Replacement series on a minibinder against aq_2005

The target is the uncharacterized protein aq_2005 from Aquifex aeolicus.

Target sequence: MKWIDLKRSKIKVYGKPVKMLMKGLTAPEEHTHFLHGLLTNDIKSLKPYTFNYNLWLKQNGQPIADFFVYKIKDYYILDTEEPADFVINEFNRLKLSLKVYFEDLTPNYKHVFIYGEGAEEFVKEKFGVELSDYEIKELKEELTLRKIL

Starting binder sequence: MARISLDSRSPKSRRLWREVAEAAAGDRRISEEEYRRIMSEAAGAVFEFFRAHRAALDEEEIRALKAAFRRHRRGIRPRQTESGRVVFEPPEG

Backbone model:
């Protein structure tokens, strides 16, 4: 089993509280539409506690950054090597009047990556969990596990 | 070979980091360069390709990229053809 401690940015992307409309209808999820329109993978179809891989492209098609996008109930977390302040500043410009908000969670995280033979057994032995590909499991005390493949 | 990330947001869960370090005792810590290579086999290959070449995609290539991401859950690998067009294939194996 191989390991590294990573210093990747974590950015919360969320919307306003849902406004109740007539007959129980709710306002559109502008933060979901923003990410889905901006990034290269299907954000609208993400199930809670799953994630996928995305690129962020300029209008001219040049890649700016890549992201893992985590779906957590009603918000997303972006995981990237890019500085969080750079991403947040650019996204605030691109959102125009959309009700999309960003919070830099990077200082709150300690991120460890494990790889190879014995990694799944280690997680099962230490935490009692088995992960499917692209699954997020949230444990007690604000510990989360994610399997890429 | 599994690729697993663990996030800890509290002092109480720092035990995870200590347990990973203890399990990885000796020369089993990898570099960031090796991490990128490992991830490029699964997810990050497209961005690492463009980091090296700094190419832009045209509209047809962007549509192909989006379709490839949505079709291939194991990630995709970029390849530049002899004509210079970028195509997106699933990882081998």
């Amino acid at each position: 089993m191989k390991w590294i401690d990573l210093k990747r940015s974590k950015i919360k992307v969320y919307g306003k509280p849902v406004k109740m409309l007539m007959k129980g209808l709710t306002a559109p999820e502008e933060h979901t539409h923003f990410l889905h329109g901006l990034l290269t993978n299907d954000i609208k179809s993400l199930k809670p506690y799953t994630f996928n891989y995305n690129l962020w492209l300029k209008q001219n098609g040049q890649p700016i950054a890549d992201f893992f996008v985590y779906k957590i109930k009603d918000y997303y977390i972006l995981d990237t090597e890019e500085p969080a302040d750079f991403v947040i500043n650019e996204f605030n410009r691109l959102k125009l009047s959309l009700k999309v908000y960003f919070e830099d969670l990077t200082p709150n995280y300690k991120h460890v990556f494990i790889y190879g033979e014995g990694a799944e057994e280690f997680v099962k032995e230490k935490f009692g969990v088995e992960l499917s590909d692209y699954e997020i499991k949230e444990l007690k005390e604000e510990l989360t596990l994610r399997k890429i493949l | 070979m599994a690729r697993i990330s663990l996030d800890s947001r509290s002092p109480k869960s720092r035990r995870l980091w200590r347990e990973v370090a203890e399990a990885a005792a000796g020369d089993r810590r990898i570099s960031e360069e090796e991490y990128r290579r490992i991830m490029s086999e699964a997810a990050g290959a497209v961005f690492e390709f463009f980091r090296a070449h700094r190419a832009a995609l045209d509209e047809e290539e962007i549509r192909a990229l989006k379709a490839a991401f949505r079709r291939h859950r194991r990630g995709i690998r970029p390849r530049q053809t002899e004509s210079g067009r970028v195509v997106f294939e699933p990882p081998e194996g």

Every structure and binding effect described here is computed, not measured.

The first variant is Ala43Pro, at a binder loop position resting against target Tyr53 and Phe68. It is predicted to leave binding unchanged, and the starting binder remains the parent sequence. Proline meets the same aromatic rings, so it probably offers little that alanine does not.

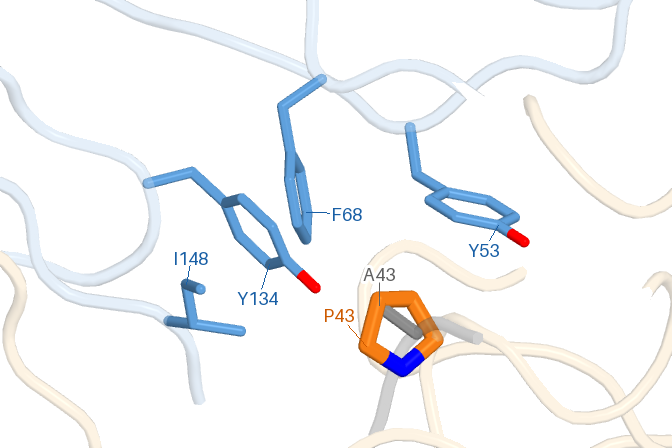
Ala43Pro near target Tyr53, Phe68, Tyr134 and Ile148, with the old side chain gray, the new one orange and target residues blue. These views use one predicted model apiece and draw its polar contacts as dashes; some don't hold up in repeat predictions, and the text doesn't count them.

Ala21Leu changes a residue in the binder's first helix that only grazes target Trp3. On this prediction, the replacement would make binding stronger, and the variant becomes the parent sequence. Leucine lies against target Trp3 and Ile114, likely filling hydrophobic space that a methyl group cannot reach.

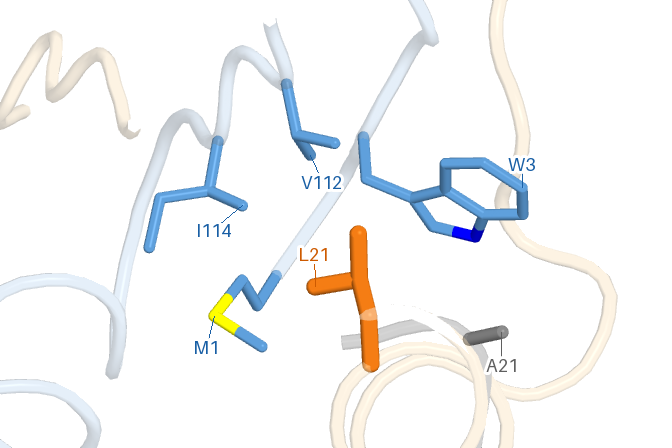
Ala21Leu beside target Met1, Trp3, Val112 and Ile114.

Ala43Leu returns to the loop alanine beside target Tyr53 and Phe68. The predicted effect is a probable wash, and alanine stays. Leucine finds no additional partner, which suggests that bulk alone earns nothing here.

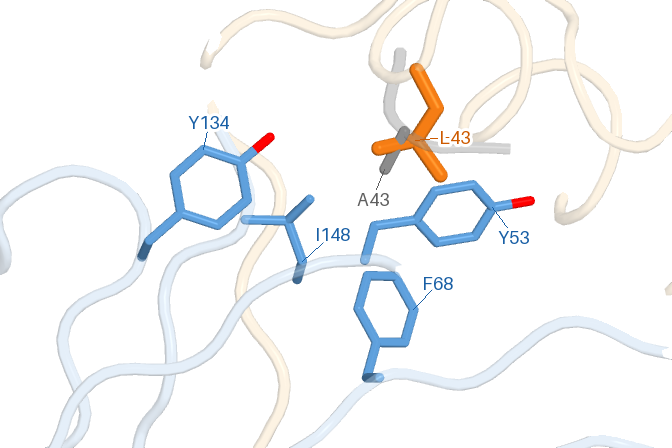
Ala43Leu near target Tyr53, Phe68, Tyr134 and Ile148.

In Ser10Arg/Trp17Ile/Arg28Glu, the original loop serine hydrogen-bonds to the target Glu141 backbone, the helical tryptophan touches target Phe122 and Phe127, and the loop arginine meets target Met1 and the Trp3 backbone. The binder bearing these replacements performs like the parent sequence in the prediction and is set aside. Arg10 forms a salt bridge with target Glu142, Ile17 contacts target Lys110, Val112 and Leu143, and Glu28 turns to target Lys2 while keeping its backbone bond. The new contacts may simply balance those given up.

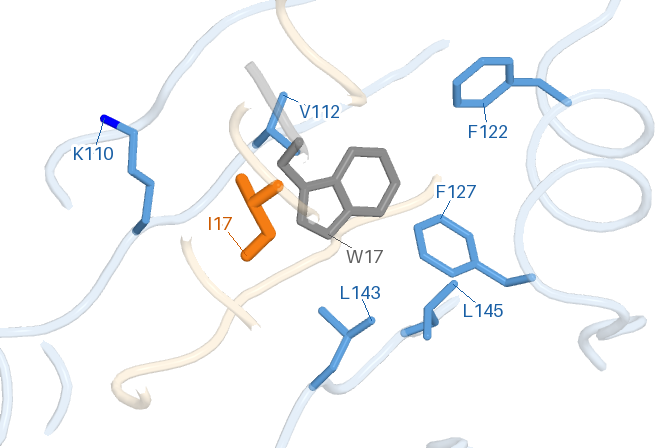
Trp17Ile among target Lys110, Val112, Phe122, Phe127 and Leu143.

Next is Arg14Glu/Arg28Glu/Gly44Gln. In the parent sequence, helical Arg14 touches target Lys110 and bonds to the Asn108 backbone, Arg28 adjoins target Met1 and Trp3, and loop Gly44 brushes target Tyr53. Predicted binding does not change, and nothing is kept. Glu14 pairs with target Lys110, Glu28 meets target Lys2, and Gln44 hydrogen-bonds to target Asp66. Binder Leu21 loses target Trp3, however, which may offset these polar gains.

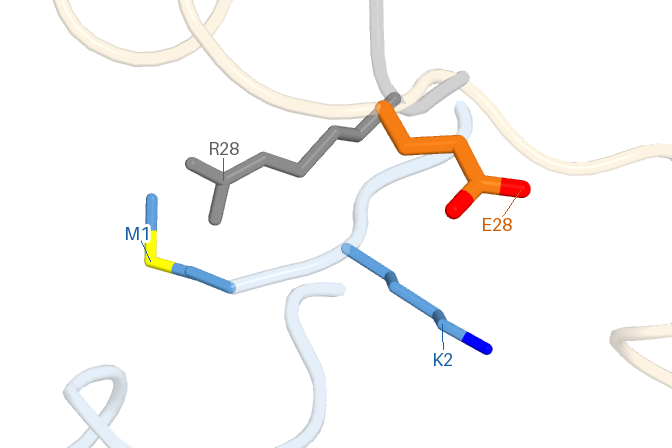
Arg28Glu beside target Met1 and Lys2.

Arg51Lys/Arg54Thr/Ala56Leu alters the third helix and following loop, where Arg51 forms a salt bridge with target Glu81, Ala56 rests on target Gln62, and Arg54 just reaches that glutamine. As modelled, the set would weaken binding, so it is dropped. Lys51 and Leu56 keep their partners, while Thr54 has no lasting contact. Binder Leu57 loses its backbone hydrogen bond to target Gly61, so a disturbed loop is a plausible cause.

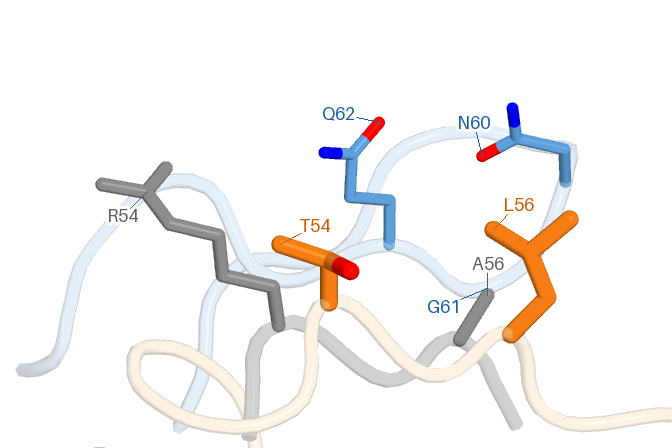
Ala56Leu and Arg54Thr near target Asn60, Gly61 and Gln62.

Asp7Glu/Ser8Leu/Lys12Arg spans the binder's strand and first helix. Asp7 pairs with target Arg146 and touches Tyr109, Ser8 makes a backbone bond to target Lys110, and Lys12 lies against target Glu141. The computed result is a probable tie, leaving the parent sequence in place. Leu8 adds side-chain contact with target Lys110 and Leu143, and Arg12 pairs with target Glu142. Glu7 hydrogen-bonds to target Tyr70 but approaches target Asp79, where repulsion may cancel some of the gain.

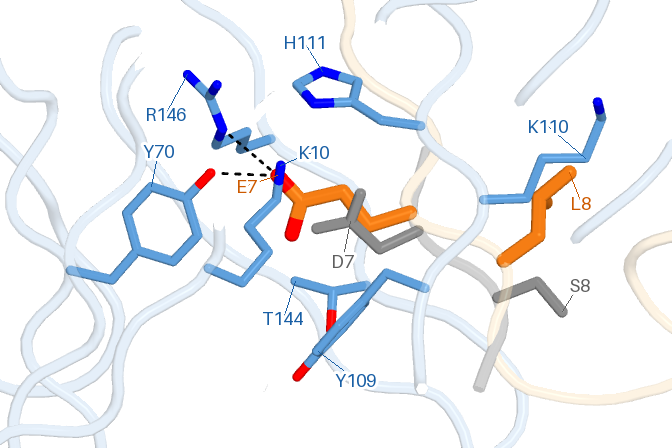
Asp7Glu and Ser8Leu with target Lys10, Tyr70, Tyr109, Lys110 and Arg146.

Ala2Ser/Trp17Ile/Phe47Val replaces an alanine by target Gly116 and Glu120, the tryptophan by target Phe122 and Phe127, and a third-helix phenylalanine covering target Leu55 and Pro63 through Asp66. This binder is predicted to match the parent sequence and is not adopted. Ser2 hydrogen-bonds to target Glu120, Ile17 again finds target Lys110, Val112 and Leu143, and Val47 touches only target Tyr53. Gains elsewhere may compensate for the missing phenyl ring.

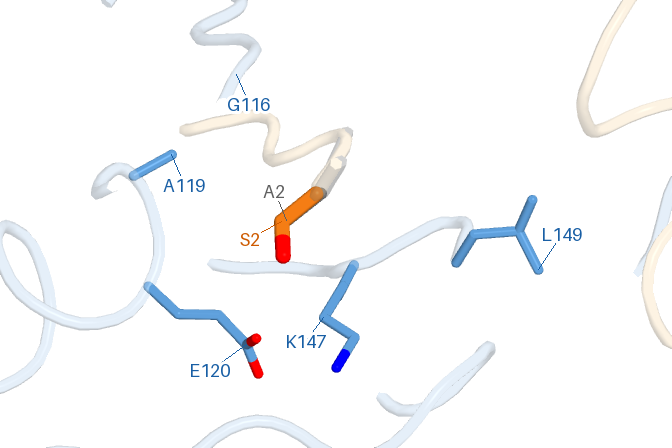
Ala2Ser near target Gly116, Ala119, Glu120 and Lys147.

Consider Ala2Ile/Arg14Asn/Phe47Tyr. Ala2 shares a backbone bond with target Gly116, Arg14 contacts target Asn108 and Lys110, and Phe47 covers the patch around target Pro63. The combination is predicted to hurt binding and is discarded. Tyr47 adds a hydrogen bond to the target Ile64 backbone, while Asn14 scarcely reaches the target. Ile2 takes over the backbone bond to target Ile114 from binder Ile4, suggesting that the strand slips into a less favorable register.

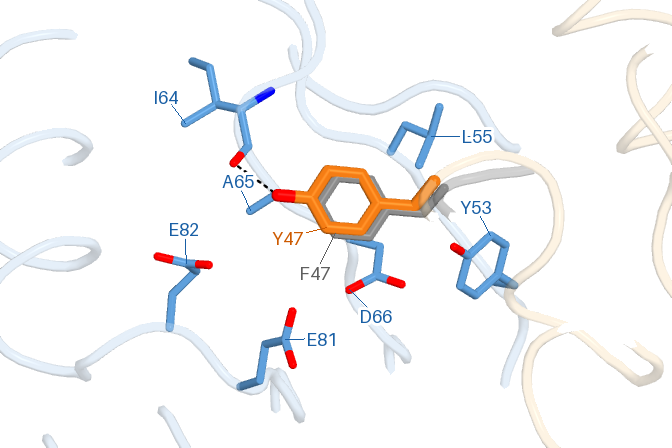
Phe47Tyr with target Tyr53, Leu55, Ile64, Ala65 and Asp66.

Arg28Glu/Ala43Pro/Phe50Leu changes the arginine by target Met1 and Trp3, the alanine by target Tyr53 and Phe68, and a third-helix phenylalanine on target Pro63. By this calculation binding would be stronger, and all three enter the parent sequence. Glu28 lies against target Lys2, Pro43 also reaches target Ile148, and Leu50 retains target Pro63. Complementary charge and a snugger loop may contribute. Only Phe50Leu has not appeared in a neutral variant, but it is not tested alone, so the credit belongs to the set.

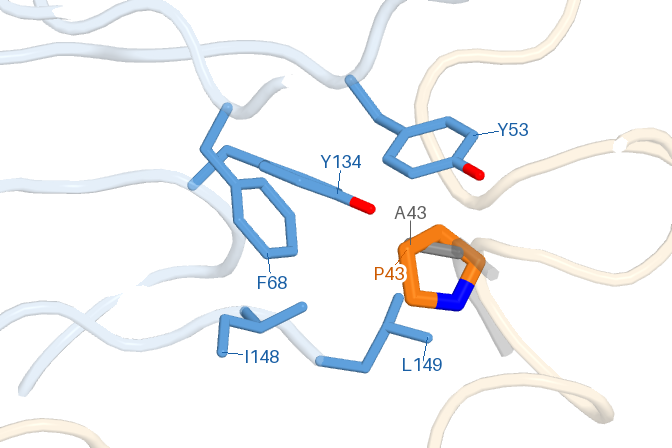
Ala43Pro among target Tyr53, Phe68, Tyr134, Ile148 and Leu149.

Arg73Pro replaces a loop residue in marginal contact with target Tyr134. The forecast is probably no change, and arginine stays. Proline only skims target Asn41 and Tyr134, so neither side chain appears to carry much of the interface.

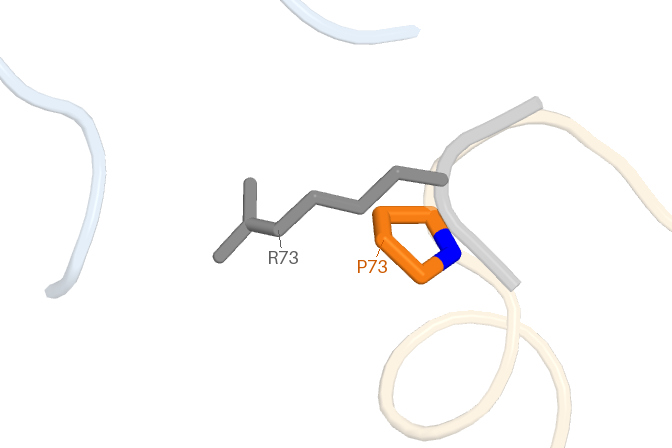
Arg73Pro, with no target residue close enough to be drawn.

Asp27Glu/Glu32Leu/Pro43Ile involves a loop aspartate on target Met1, a second-helix glutamate on target Ile4, and the proline against target Tyr53, Phe68 and Ile148. The modelled binder underperforms the parent sequence and is dropped. Glu27 adds hydrogen bonds to target Met1 and Trp3, but Leu32 makes little contact and Ile43 keeps only target Tyr53. A beta-branched residue may fit this loop less well than alanine, proline or leucine, although its effect is not isolated.

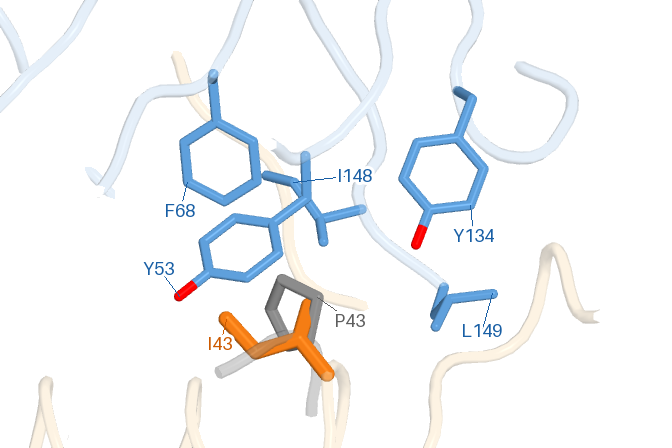
Pro43Ile near target Tyr53, Phe68, Tyr134 and Ile148.

Turn to Leu6Ile/Ile30Gln/Glu32Leu. Binder Leu6 projects from the strand toward target Ile114, Phe127 and Leu145, loop Ile30 touches target Lys2 and Ile4, and Glu32 also meets target Ile4. The variant is expected to hurt binding and is not kept. Ile6 reaches target Leu143 but gives up Ile114 and Phe127, Gln30 adds target Tyr115, and Leu32 is again nearly out of reach. Binder Ala2 loses its backbone bond to target Gly116, so poorer seating of the strand may be responsible.

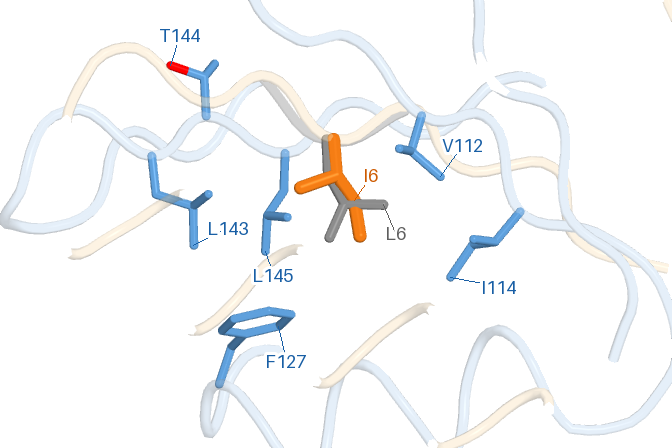
Leu6Ile among target Val112, Ile114, Phe127, Leu143 and Leu145.

In Arg3Trp/Ser13Tyr/Arg73Trp, the original strand residue Arg3 lies across target Phe113 and Tyr115 and pairs with the backbone of target Ile148 and Leu149. Helical Ser13 meets target Glu141 and Leu143, and Arg73 grazes target Tyr134. On this prediction, binding would be far weaker, and the parent sequence stands. Trp3 makes its backbone bond to target Arg146 instead, and binder Met1 takes over target Leu149. This apparent slide of the strand probably outweighs the contacts of Tyr13 with target Glu142 and of Trp73 with target Asn52 and Tyr53.

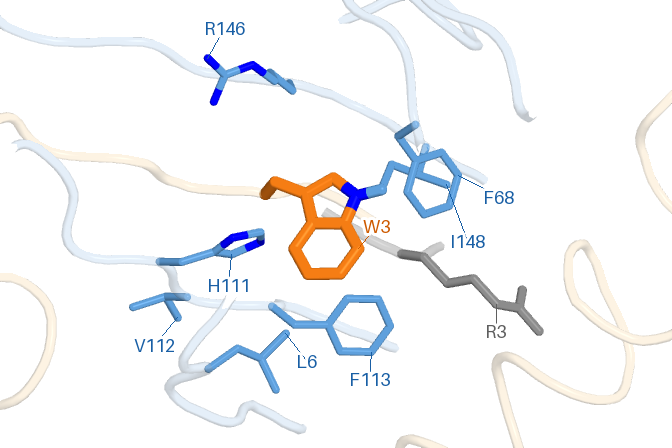
Arg3Trp near target Leu6, His111, Phe113, Arg146 and Ile148, with the old binder laid onto the new pose.

Ser8Asn/Trp17Asn/Arg29Phe replaces the serine bonded to target Lys110, the tryptophan now lying on target Lys110, His111 and Val112, and a loop arginine that touches target Trp3 and pairs with Asp5. The computed verdict is probable impairment, so none is retained. Asn8 keeps the backbone bond, Asn17 has no stable partner, and Phe29 contacts target Trp3 and Ile4 without the salt bridge. Losing both hydrophobic cover and a charge pair is the likely cost.

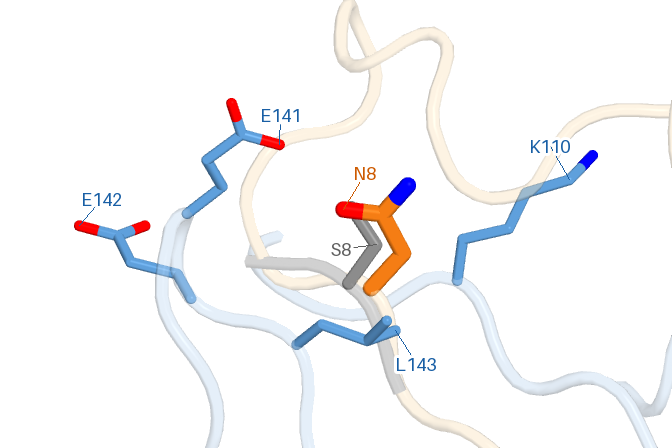
Ser8Asn near target Lys110, Glu141, Glu142 and Leu143.

Ser8Phe/Ala24Leu/Asp27Glu enlarges the strand serine bonded to target Lys110, a first-helix alanine on target Trp3, and the aspartate on target Met1. The binder bearing them slightly outperforms the parent sequence in the prediction and takes its place. Phe8 rests on target Lys110, Val112 and Leu143, Leu24 extends to target Ile114 and Phe122, and the Glu27 backbone bonds to target Trp3. Better filling of hydrophobic space with the strand still in register may explain the small shared gain.

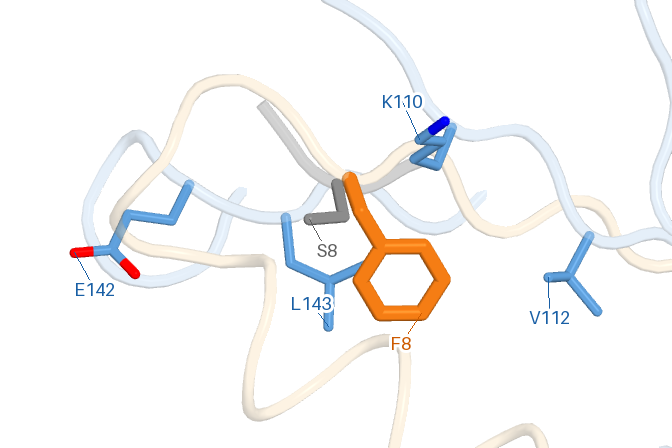
Ser8Phe with target Lys110, Val112, Glu142 and Leu143.

Now take Ser5Ala/Leu6Tyr/Tyr35Gln. Ser5 bonds to target His111 and Arg146, binder Leu6 meets target Val112 and Leu145, and second-helix Tyr35 covers target Ile4, Leu6 and Phe113. Predicted binding suffers, and the variant is discarded. Gln35 keeps the same neighbors, but the backbones of Ala5 and Tyr6 now pair with target Lys110 and Glu142, respectively. The strand has moved, perhaps because tyrosine is too large for the leucine's site.

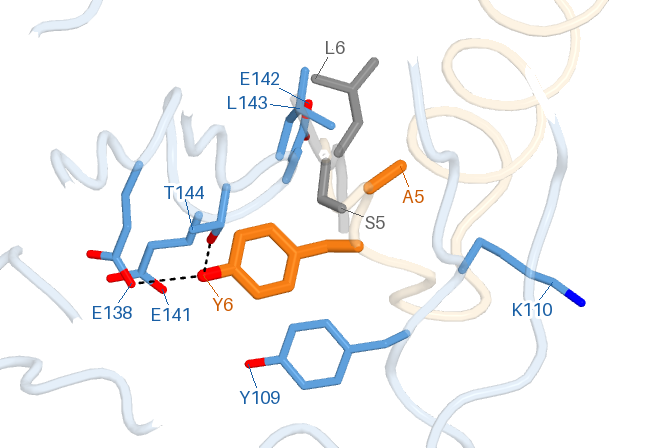
Leu6Tyr and Ser5Ala near target Tyr109, Lys110, Glu138, Glu142 and Thr144, with the old binder laid onto the new pose.

Ser31Phe changes a loop serine at the fringe of target Ile4. As calculated, binding would be no different, and serine stays. Phenylalanine makes the same faint contact, so its ring presumably finds little target surface to cover.

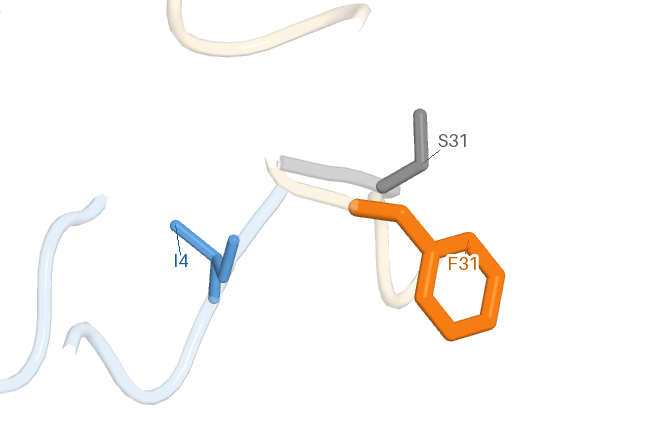
Ser31Phe near target Ile4.

Asp7Leu/Phe47Ile/Ala55Pro replaces the aspartate now paired with target Lys10 and Arg146, the phenylalanine over target Leu55 and Pro63 through Asp66, and a loop alanine skirting target Gly61 through Pro63. The prediction is a probable wash, and the parent sequence is kept. Leu7 touches target Lys10, Tyr109 and His111, and relief from repulsion by target Asp79 may balance its lost salt bridges. Ile47 covers much of the same patch, while Pro55 remains peripheral.

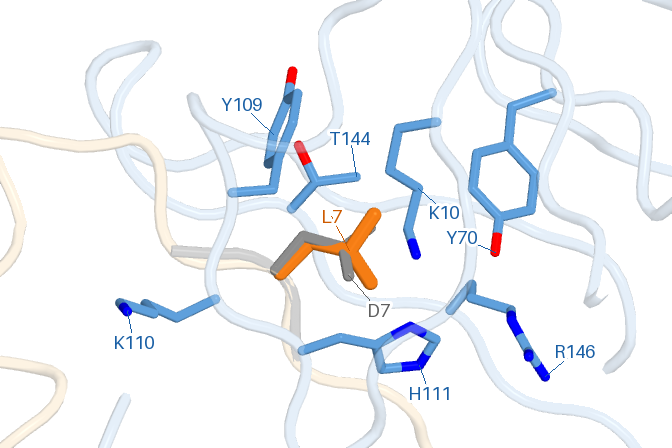
Asp7Leu among target Lys10, Tyr70, Tyr109, His111 and Arg146.

The best design of the series carries Ser8Phe/Ala21Leu/Ala24Leu/Asp27Glu/Arg28Glu/Ala43Pro/Phe50Leu. It is predicted to bind far better than the start, with a confidently modelled interface.

Final binder sequence: MARISLDFRSPKSRRLWREVLEALAGEERISEEEYRRIMSEAPGAVFEFLRAHRAALDEEEIRALKAAFRRHRRGIRPRQTESGRVVFEPPEG

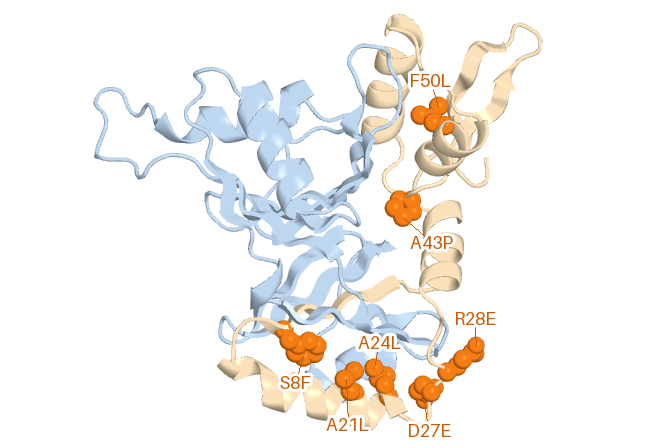
The whole final complex, with the target pale blue, the binder pale orange and side chains that differ from the start as orange spheres.

The predictions favor a binder whose residues 2 to 9 pair, backbone to backbone, between target segments Lys110 to Gly116 and Glu142 to Leu149. Binder Ala2, Arg3, Ile4, Ser5 and Leu6 suit that register. Bulkier residues at positions 2, 3 or 6 are best avoided, since each accompanies a shifted strand and weaker predicted binding, though always alongside other replacements.

They also favor hydrophobic side chains facing target Trp3, Ile114 and Phe122. Binder Leu21 is the only gain shown in isolation, while Leu24, with Phe8 near target Val112 and Leu143, belongs to a slightly favored set. Binder position 17 appears to accept tryptophan or isoleucine more readily than asparagine.

Elsewhere, the preferred binder combines Glu28, Pro43 and Leu50, keeps Arg29 opposite target Asp5, and retains the hydrophobic contacts of Ile30, Tyr35, Met39 and Phe69. Binder position 47 tolerates smaller hydrophobic residues in the combinations tried, whereas Ile43 and Leu32 appear only in disfavored variants. The backbone bond from binder Leu57 to target Gly61 seems worth preserving, and single replacements at peripheral binder positions 31 and 73 bring no predicted benefit.